A binder for the bacterial thiamine biosynthesis protein ThiS faces a mixed chemical problem at this site. Hydrophobic side chains lie exposed on strands and loops, with acidic and basic groups close by, so a partner has to cover the nonpolar surface without burying unpaired charges.

Target sequence: MEMKVNGSPVTAEDGITVSALLAQQGYPAARIAVEVNGSIVPKAQYDTFALHEADTVEIVCFMGGG

Starting minibinder, 82 residues: SPAEPGSEPFSEELFLELLRIGYFLVKEEGASEEELVRELSRRASPGQARVVRTLVLVIRQRVRAGVSLRAIAADFAPDAAQ

Modelled complex:
Amino acid sequence: MEMKVNGSPVTAEDGITVSALLAQQGYPAARIAVEVNGSIVPKAQYDTFALHEADTVEIVCFMGGG
Amino acid sequence: SPAEPGSEPFSEELFLELLRIGYFLVKEEGASEEELVRELSRRASPGQARVVRTLVLVIRQRVRAGVSLRAIAADFAPDAAQ
């Protein structure tokens, strides 16, 4: 399936979790926020929040790695 | 992964400063999203505009959910001293 991540098309397995998407795209888990379809996904939900076709994902890093 | 305009990250010091200011404005002053974006942007650079917007959304969500400032800070800067 295809979704938008930070404005670019990304292909992934349907139902990929937020945590798995972050790993696939090389984002560090700490110091980031994830917005899906206009709503912030709390970090506690990263392992269970499923993504689907045409979802819009914004991944924002608040702080660099140190 | 492509860099979106306005995606320059904060220093940890700036992040914590913006978080404290934003938390106070929402919790004590009832600031709107637009007011928060305006106030936090004055303390950031244009290169950080997207990161400011996302921080504003996080602050408003967490304050509405009753999350304390300390707990919010721990989610994003767990090693930071206050």

All structures here were computer models, and the effects on binding were predicted from them rather than measured.

At the start, the binder's third helix lay across target I40, V60 and F62, while its R50 and R53 paired with target E58 and E35, respectively. Its N-terminal loop and first helix met target F62 and M63, and its fourth helix supplied F76. Each variant was made from the best design so far, called the working design.

## Variant 1: E4R+D79E

Here E4R+D79E raised predicted binding. In the binder's N-terminal loop, R4 kept the contact with target N6 and added a salt bridge to target E58. Replacing a like charge with an opposite one probably helped, since loop position 79 had no stable contact before or after, although neither change was tested alone. Both were carried forward.

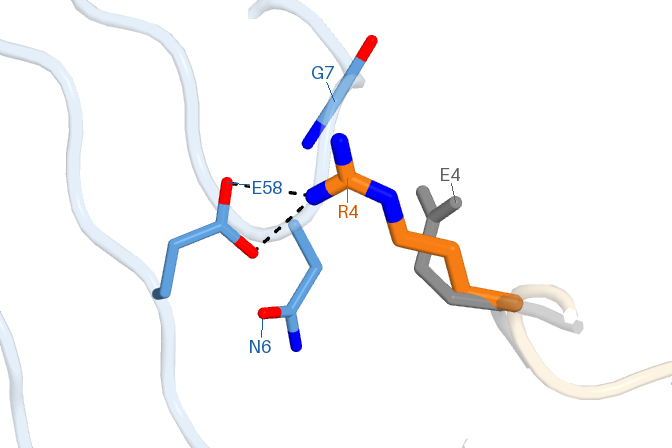
E4R near target N6 and E58, with the old side chain gray, the new one orange and target residues blue. Only one of the repeated predictions is pictured each time, with dashes for its possible hydrogen bonds; a bond that most other predictions lack is treated as absent in the text.

## Variant 2: F10M+Q61V

F10M+Q61V was evaluated for its effect on binding, and the prediction was unfavorable. Binder loop residue 10 kept its backbone hydrogen bond to target F62 but stopped packing against it, as did binder V58. In helix 3, valine could not reproduce the hydrogen bond from Q61 to the backbone of target I40, and only grazed that residue. Either loss could have mattered.

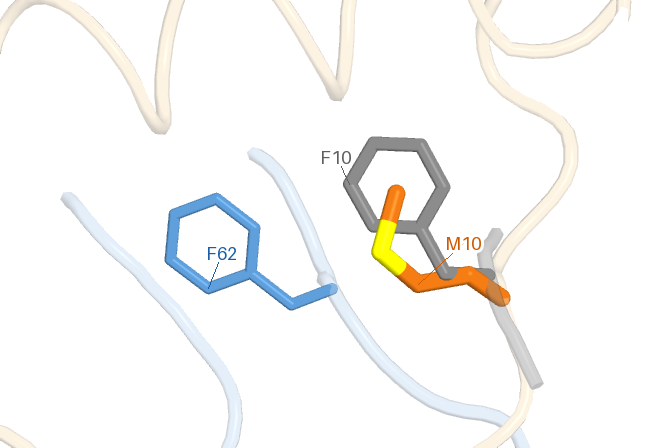
F10M beside target F62.

## Variant 3: L57I+Q61F+R62K

L57I+Q61F+R62K merited a look because it severely impaired modelled binding. In helix 3, L57 and Q61 had held target I40, while R62 had only brushed target K43. Phenylalanine lacks the hydrogen-bonding amide of glutamine, a possible cause, but the variant could not be placed reliably on the target.

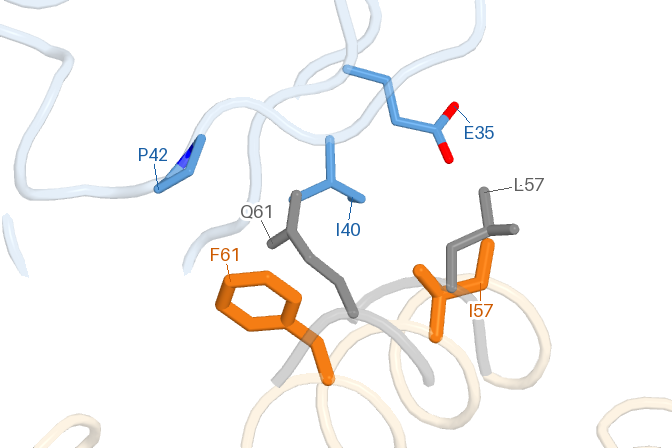
L57I+Q61F near target E35, I40 and P42.

## Variant 4: R4L+T54F

When the binder carried R4L+T54F, it was predicted to bind far less strongly. Leucine removed the charge that had paired with target E58, and phenylalanine enlarged a helix 3 residue that had rested on target V60 and F62. With no dependable model of the complex, the loss could not be assigned to either change.

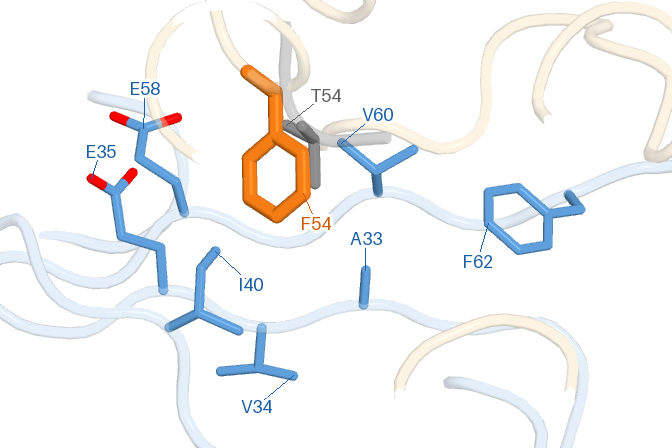
T54F among target E35, V60 and F62.

## Variant 5: R4H+P9Q

The R4H+P9Q variant was a worse predicted binder than the working design. Binder H4 lost hold of target N6 and E58. In the same loop, P9 had touched target M63 and G64, whereas Q9 lay against F62 and M63 and hydrogen-bonded to the G64 backbone. Binder R50 and D75 also gained contacts, but these apparently did not offset the loss of the salt bridge or of proline's rigidity.

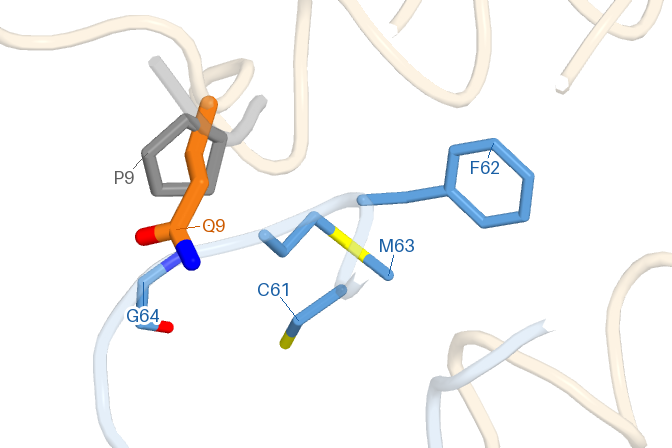
P9Q alongside target F62, M63 and G64.

## Variant 6: R4T+F76G

R4T+F76G yielded a binder expected to grip far less firmly than the working design. F76, in helix 4, had nestled among target R31, I32, K43 and F62. Glycine removes that ring and tends to destabilize helices, while threonine cannot form the salt bridge of binder R4. Both explanations were plausible, but the bound arrangement was uncertain.

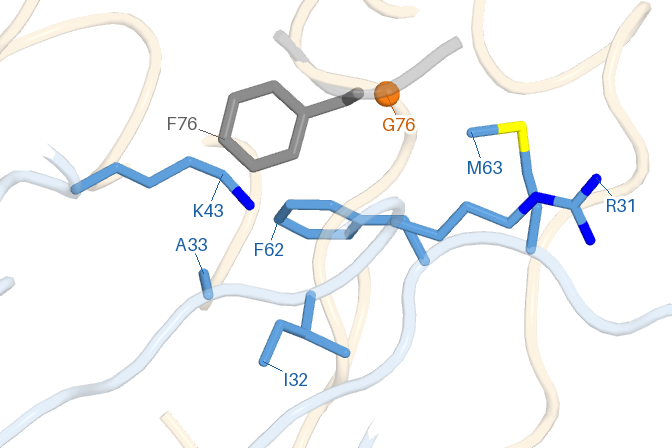
F76G laid onto the earlier design's pose, near target R31, I32, K43 and F62.

## Variant 7: L57F+F76S

Here L57F+F76S sharply lowered predicted binding, and no convincing complex emerged. A rigid ring replaced the binder leucine against target I40, and a small polar group replaced binder F76. Lost nonpolar surface at position 76 was again a suspect, though not an isolated one.

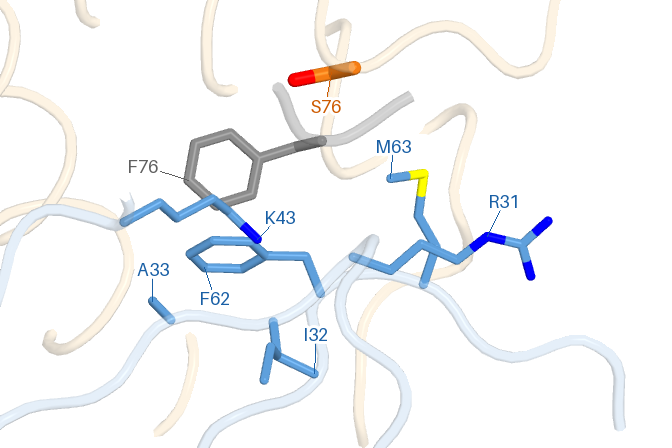
F76S superimposed on the earlier design's pose, with target R31, I32, K43 and F62.

## Variant 8: V51F+V58N+D75H

V51F+V58N+D75H was assessed, and the computed effect on binding was strongly unfavorable. The helix 3 valines had both touched target F62, with V51 also meeting target V60 and V58 meeting target I40. D75, in helix 4, had scarcely reached target K43. Crowding at 51 or polarity at 58 may have spoiled the packing, but no trustworthy structure showed which.

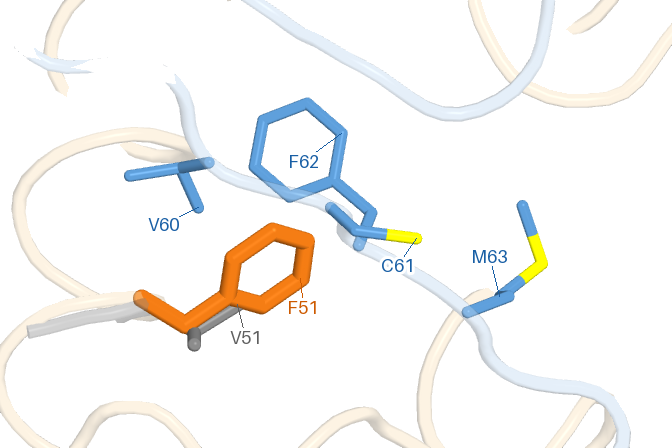
V51F overlaid on the earlier design's pose, beside target V60 and F62.

## Variant 9: E12Y+P78D

E12Y+P78D was instructive because it greatly weakened predicted binding. In helix 1, E12 had rested on target M63, whereas Y12 met target R31 and F62 and formed a backbone hydrogen bond with M63. Binder loop position 78, previously unengaged, gained a salt bridge to target R31.

The binder shifted, however, gaining contacts through L57, R62 and D75 while R4 left target N6 and E58 and P9 left target G64. Attractive local contacts seemed to come at the expense of the overall fit.

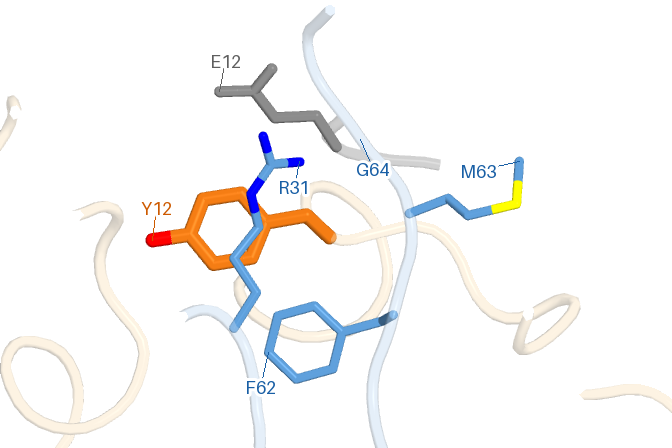
E12Y near target R31, F62 and M63.

## Variant 10: P9R+F10T

With P9R+F10T, the binder was expected to bind much less strongly, and its placement was unresolved. P9 had lain against target M63 and G64, and F10 against target F62. Losing both a rigid proline and an aromatic ring may have loosened this binder loop and its backbone hydrogen bond.

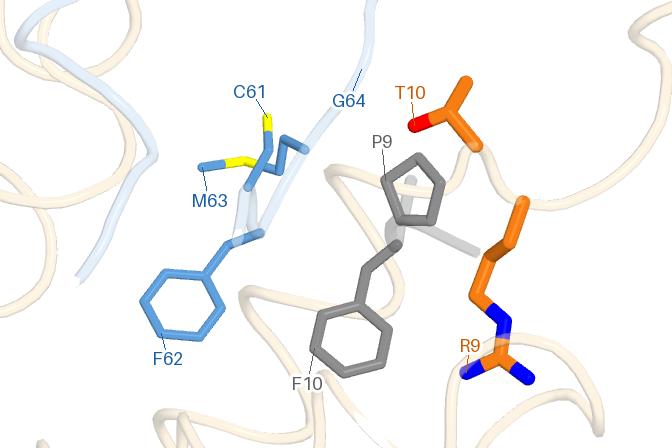
P9R+F10T laid onto the earlier design's pose, along target F62, M63 and G64.

## Variant 11: R50F+Q61V

The R50F+Q61V variant was a far poorer predicted binder than the working design. Binder R50 had bonded to target N6 and E58, and Q61 to the backbone of target I40. Nonpolar replacements cannot supply these bonds, so helix 3 probably lost its polar anchors, although no reliable complex was obtained.

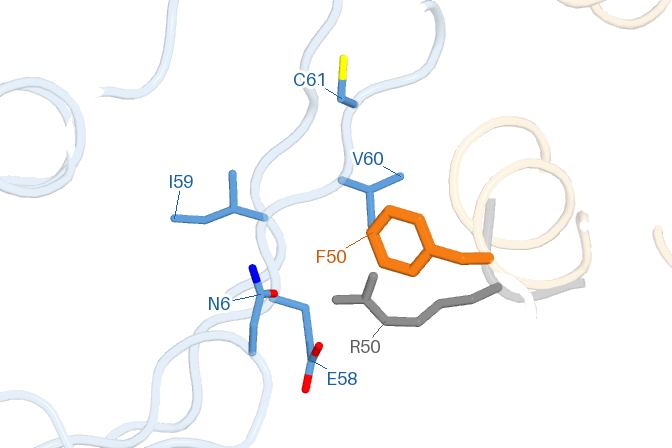
R50F placed on the earlier design's pose, near target N6, E58 and I59.

## Variant 12: E13P+T54I+R62S

E13P+T54I+R62S gave a binder with a much weaker modelled grip and no settled orientation. Binder T54 had contacted target V60 and F62, whereas E13 and R62 had made little or no contact. Proline might have disturbed helix 1, but the contacts did not explain the result.

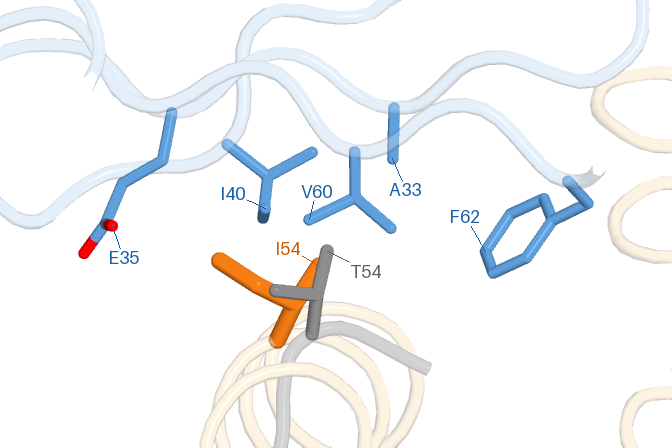
T54I beside target E35, V60 and F62.

## Variant 13: V51T+T54F+A77F

Here V51T+T54F+A77F raised predicted binding. Binder T51, similar in shape to valine, stayed against target V60 and F62. F54 also kept those neighbors and extended to target A33, E35 and E58. In the C-terminal loop, A77 had hardly reached target M63, but F77 packed against it and R31. Binder R50 and D75 gained contacts, while F76 lost target I32 and K43.

The new rings probably buried more surface, though no change could take sole credit. T54F had also appeared in variant 4, a reminder that a poor combination does not condemn each member. All three changes entered the working design.

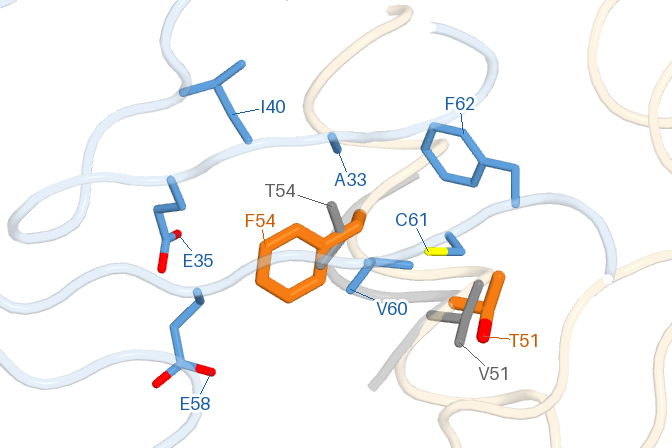
T54F+V51T with target A33, E35, E58, V60 and F62.

## Variant 14: R4L+F54N+E79D

R4L+F54N+E79D was evaluated, and the binding prediction was very unfavorable. The changes removed the charge facing target E58 and the broad ring at binder position 54, and shortened binder E79, which by now paired with target R31. Without a credible bound structure, their contributions remained unclear.

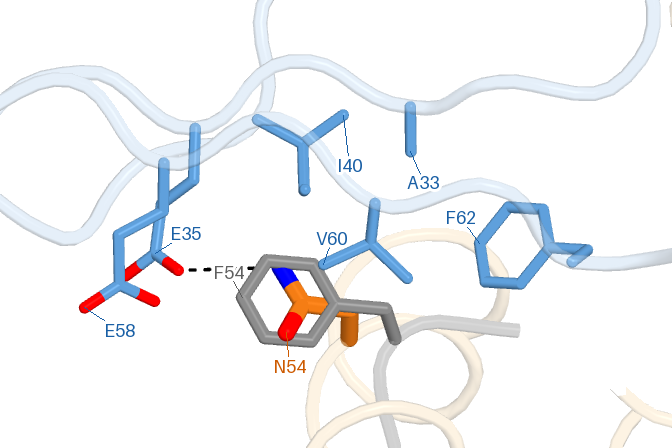
F54N among target E35, E58, V60 and F62.

## Variant 15: L55G+V58T

L55G+V58T deserved attention because it badly impaired computed binding, leaving the binder's position in doubt. L55 had touched target F62, and V58 target I40. Both changes made this face of helix 3 less hydrophobic, and glycine may also have weakened the helix.

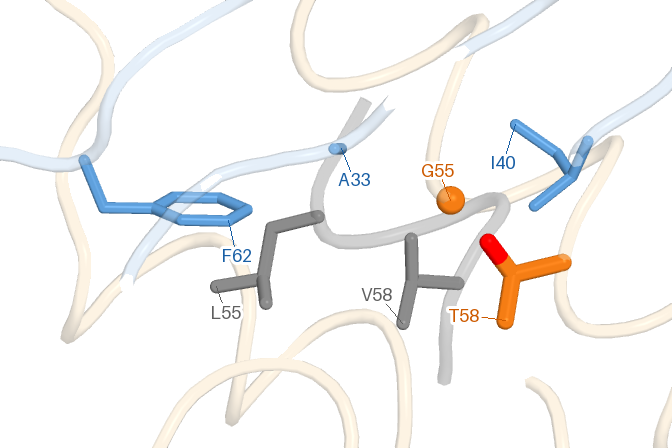
V58T+L55G near target A33, I40 and F62.

## Variant 16: R4E+F54T

Changed by R4E+F54T, the binder was predicted to bind less strongly. Both positions reverted to their starting residues: E4 touched target N6 without bridging to E58, and T54 reached only target V60 and F62. Contacts shifted elsewhere, including a new salt bridge from binder E12 to target R31. The result supported R4 and F54 as a pair without separating them.

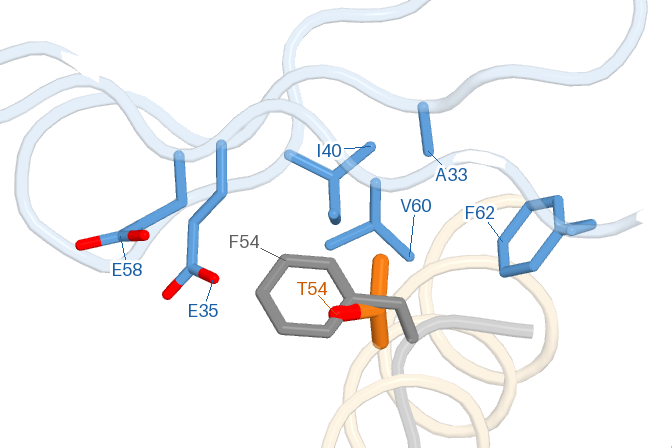
F54T with target E35, E58, V60 and F62.

## Variant 17: F15Y+F76L

The F15Y+F76L variant was computed to be a much worse binder than the working design. F15, in helix 1, had covered target F62 and M63, and F76 had met target R31 and F62. A buried hydroxyl at 15 or the missing ring at 76 could have been responsible, but the model was too uncertain to tell.

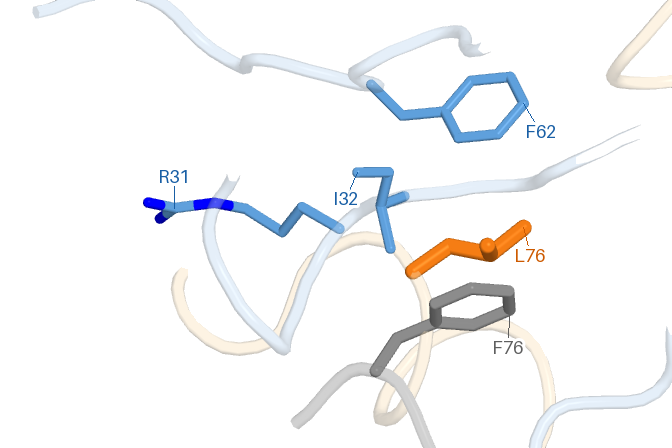
F76L beside target R31, I32 and F62.

## Variant 18: L57R+F76Y

L57R+F76Y yielded a binder predicted to grip more firmly than the working design. Arginine carries its charge on a long aliphatic stem, and binder R57 kept leucine's contact with target I40 while adding a salt bridge to target E35. Binder Y76 retained target F62 and a backbone hydrogen bond with R31, and traded packing on R31 for I32, A33 and K43.

Binder E12 also paired with target R31 and P78 met target A30, while F54 lost target A33 and D75 its hydrogen bond to target K43. Either change could have driven the gain, and both were kept.

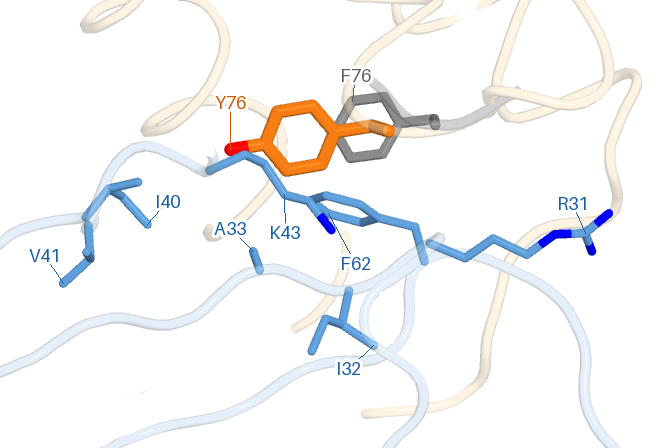
F76Y among target R31, I32, A33, K43 and F62.

## The final design

Variant 18 was the best overall, with far better predicted binding than the start. It carried E4R+V51T+T54F+L57R+F76Y+A77F+D79E, and its interface was modelled with confidence.

Final sequence: SPARPGSEPFSEELFLELLRIGYFLVKEEGASEEELVRELSRRASPGQARTVRFLVRVIRQRVRAGVSLRAIAADYFPEAAQ

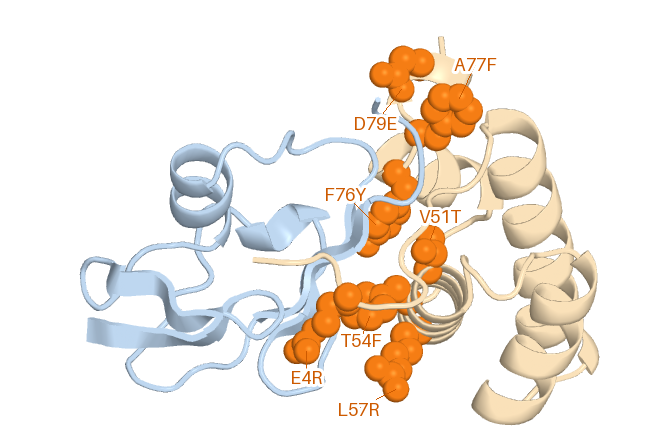
The final complex, with the target pale blue, the binder pale orange and side chains that differ from the start as orange spheres.

The predictions favored a largely hydrophobic cover over target I40, V60, F62 and M63. The binder supplied it with aromatic rings at 10, 15, 54, 76 and 77, aliphatic side chains at 55 and 58, and a compact residue at 51. Around this center they favored complementary polar groups: binder arginines at 4 and 50 for target E58, arginine at 57 for target E35, glutamates at 12 and 79 for target R31, and glutamine at 61 for the backbone of target I40.

Because changes always came in groups, these preferences remained inferences. The predictions disfavored combinations that removed the ring at binder position 10 or 76, made 55 or 58 less hydrophobic, or gave up the polar anchors at 4, 50 and 61.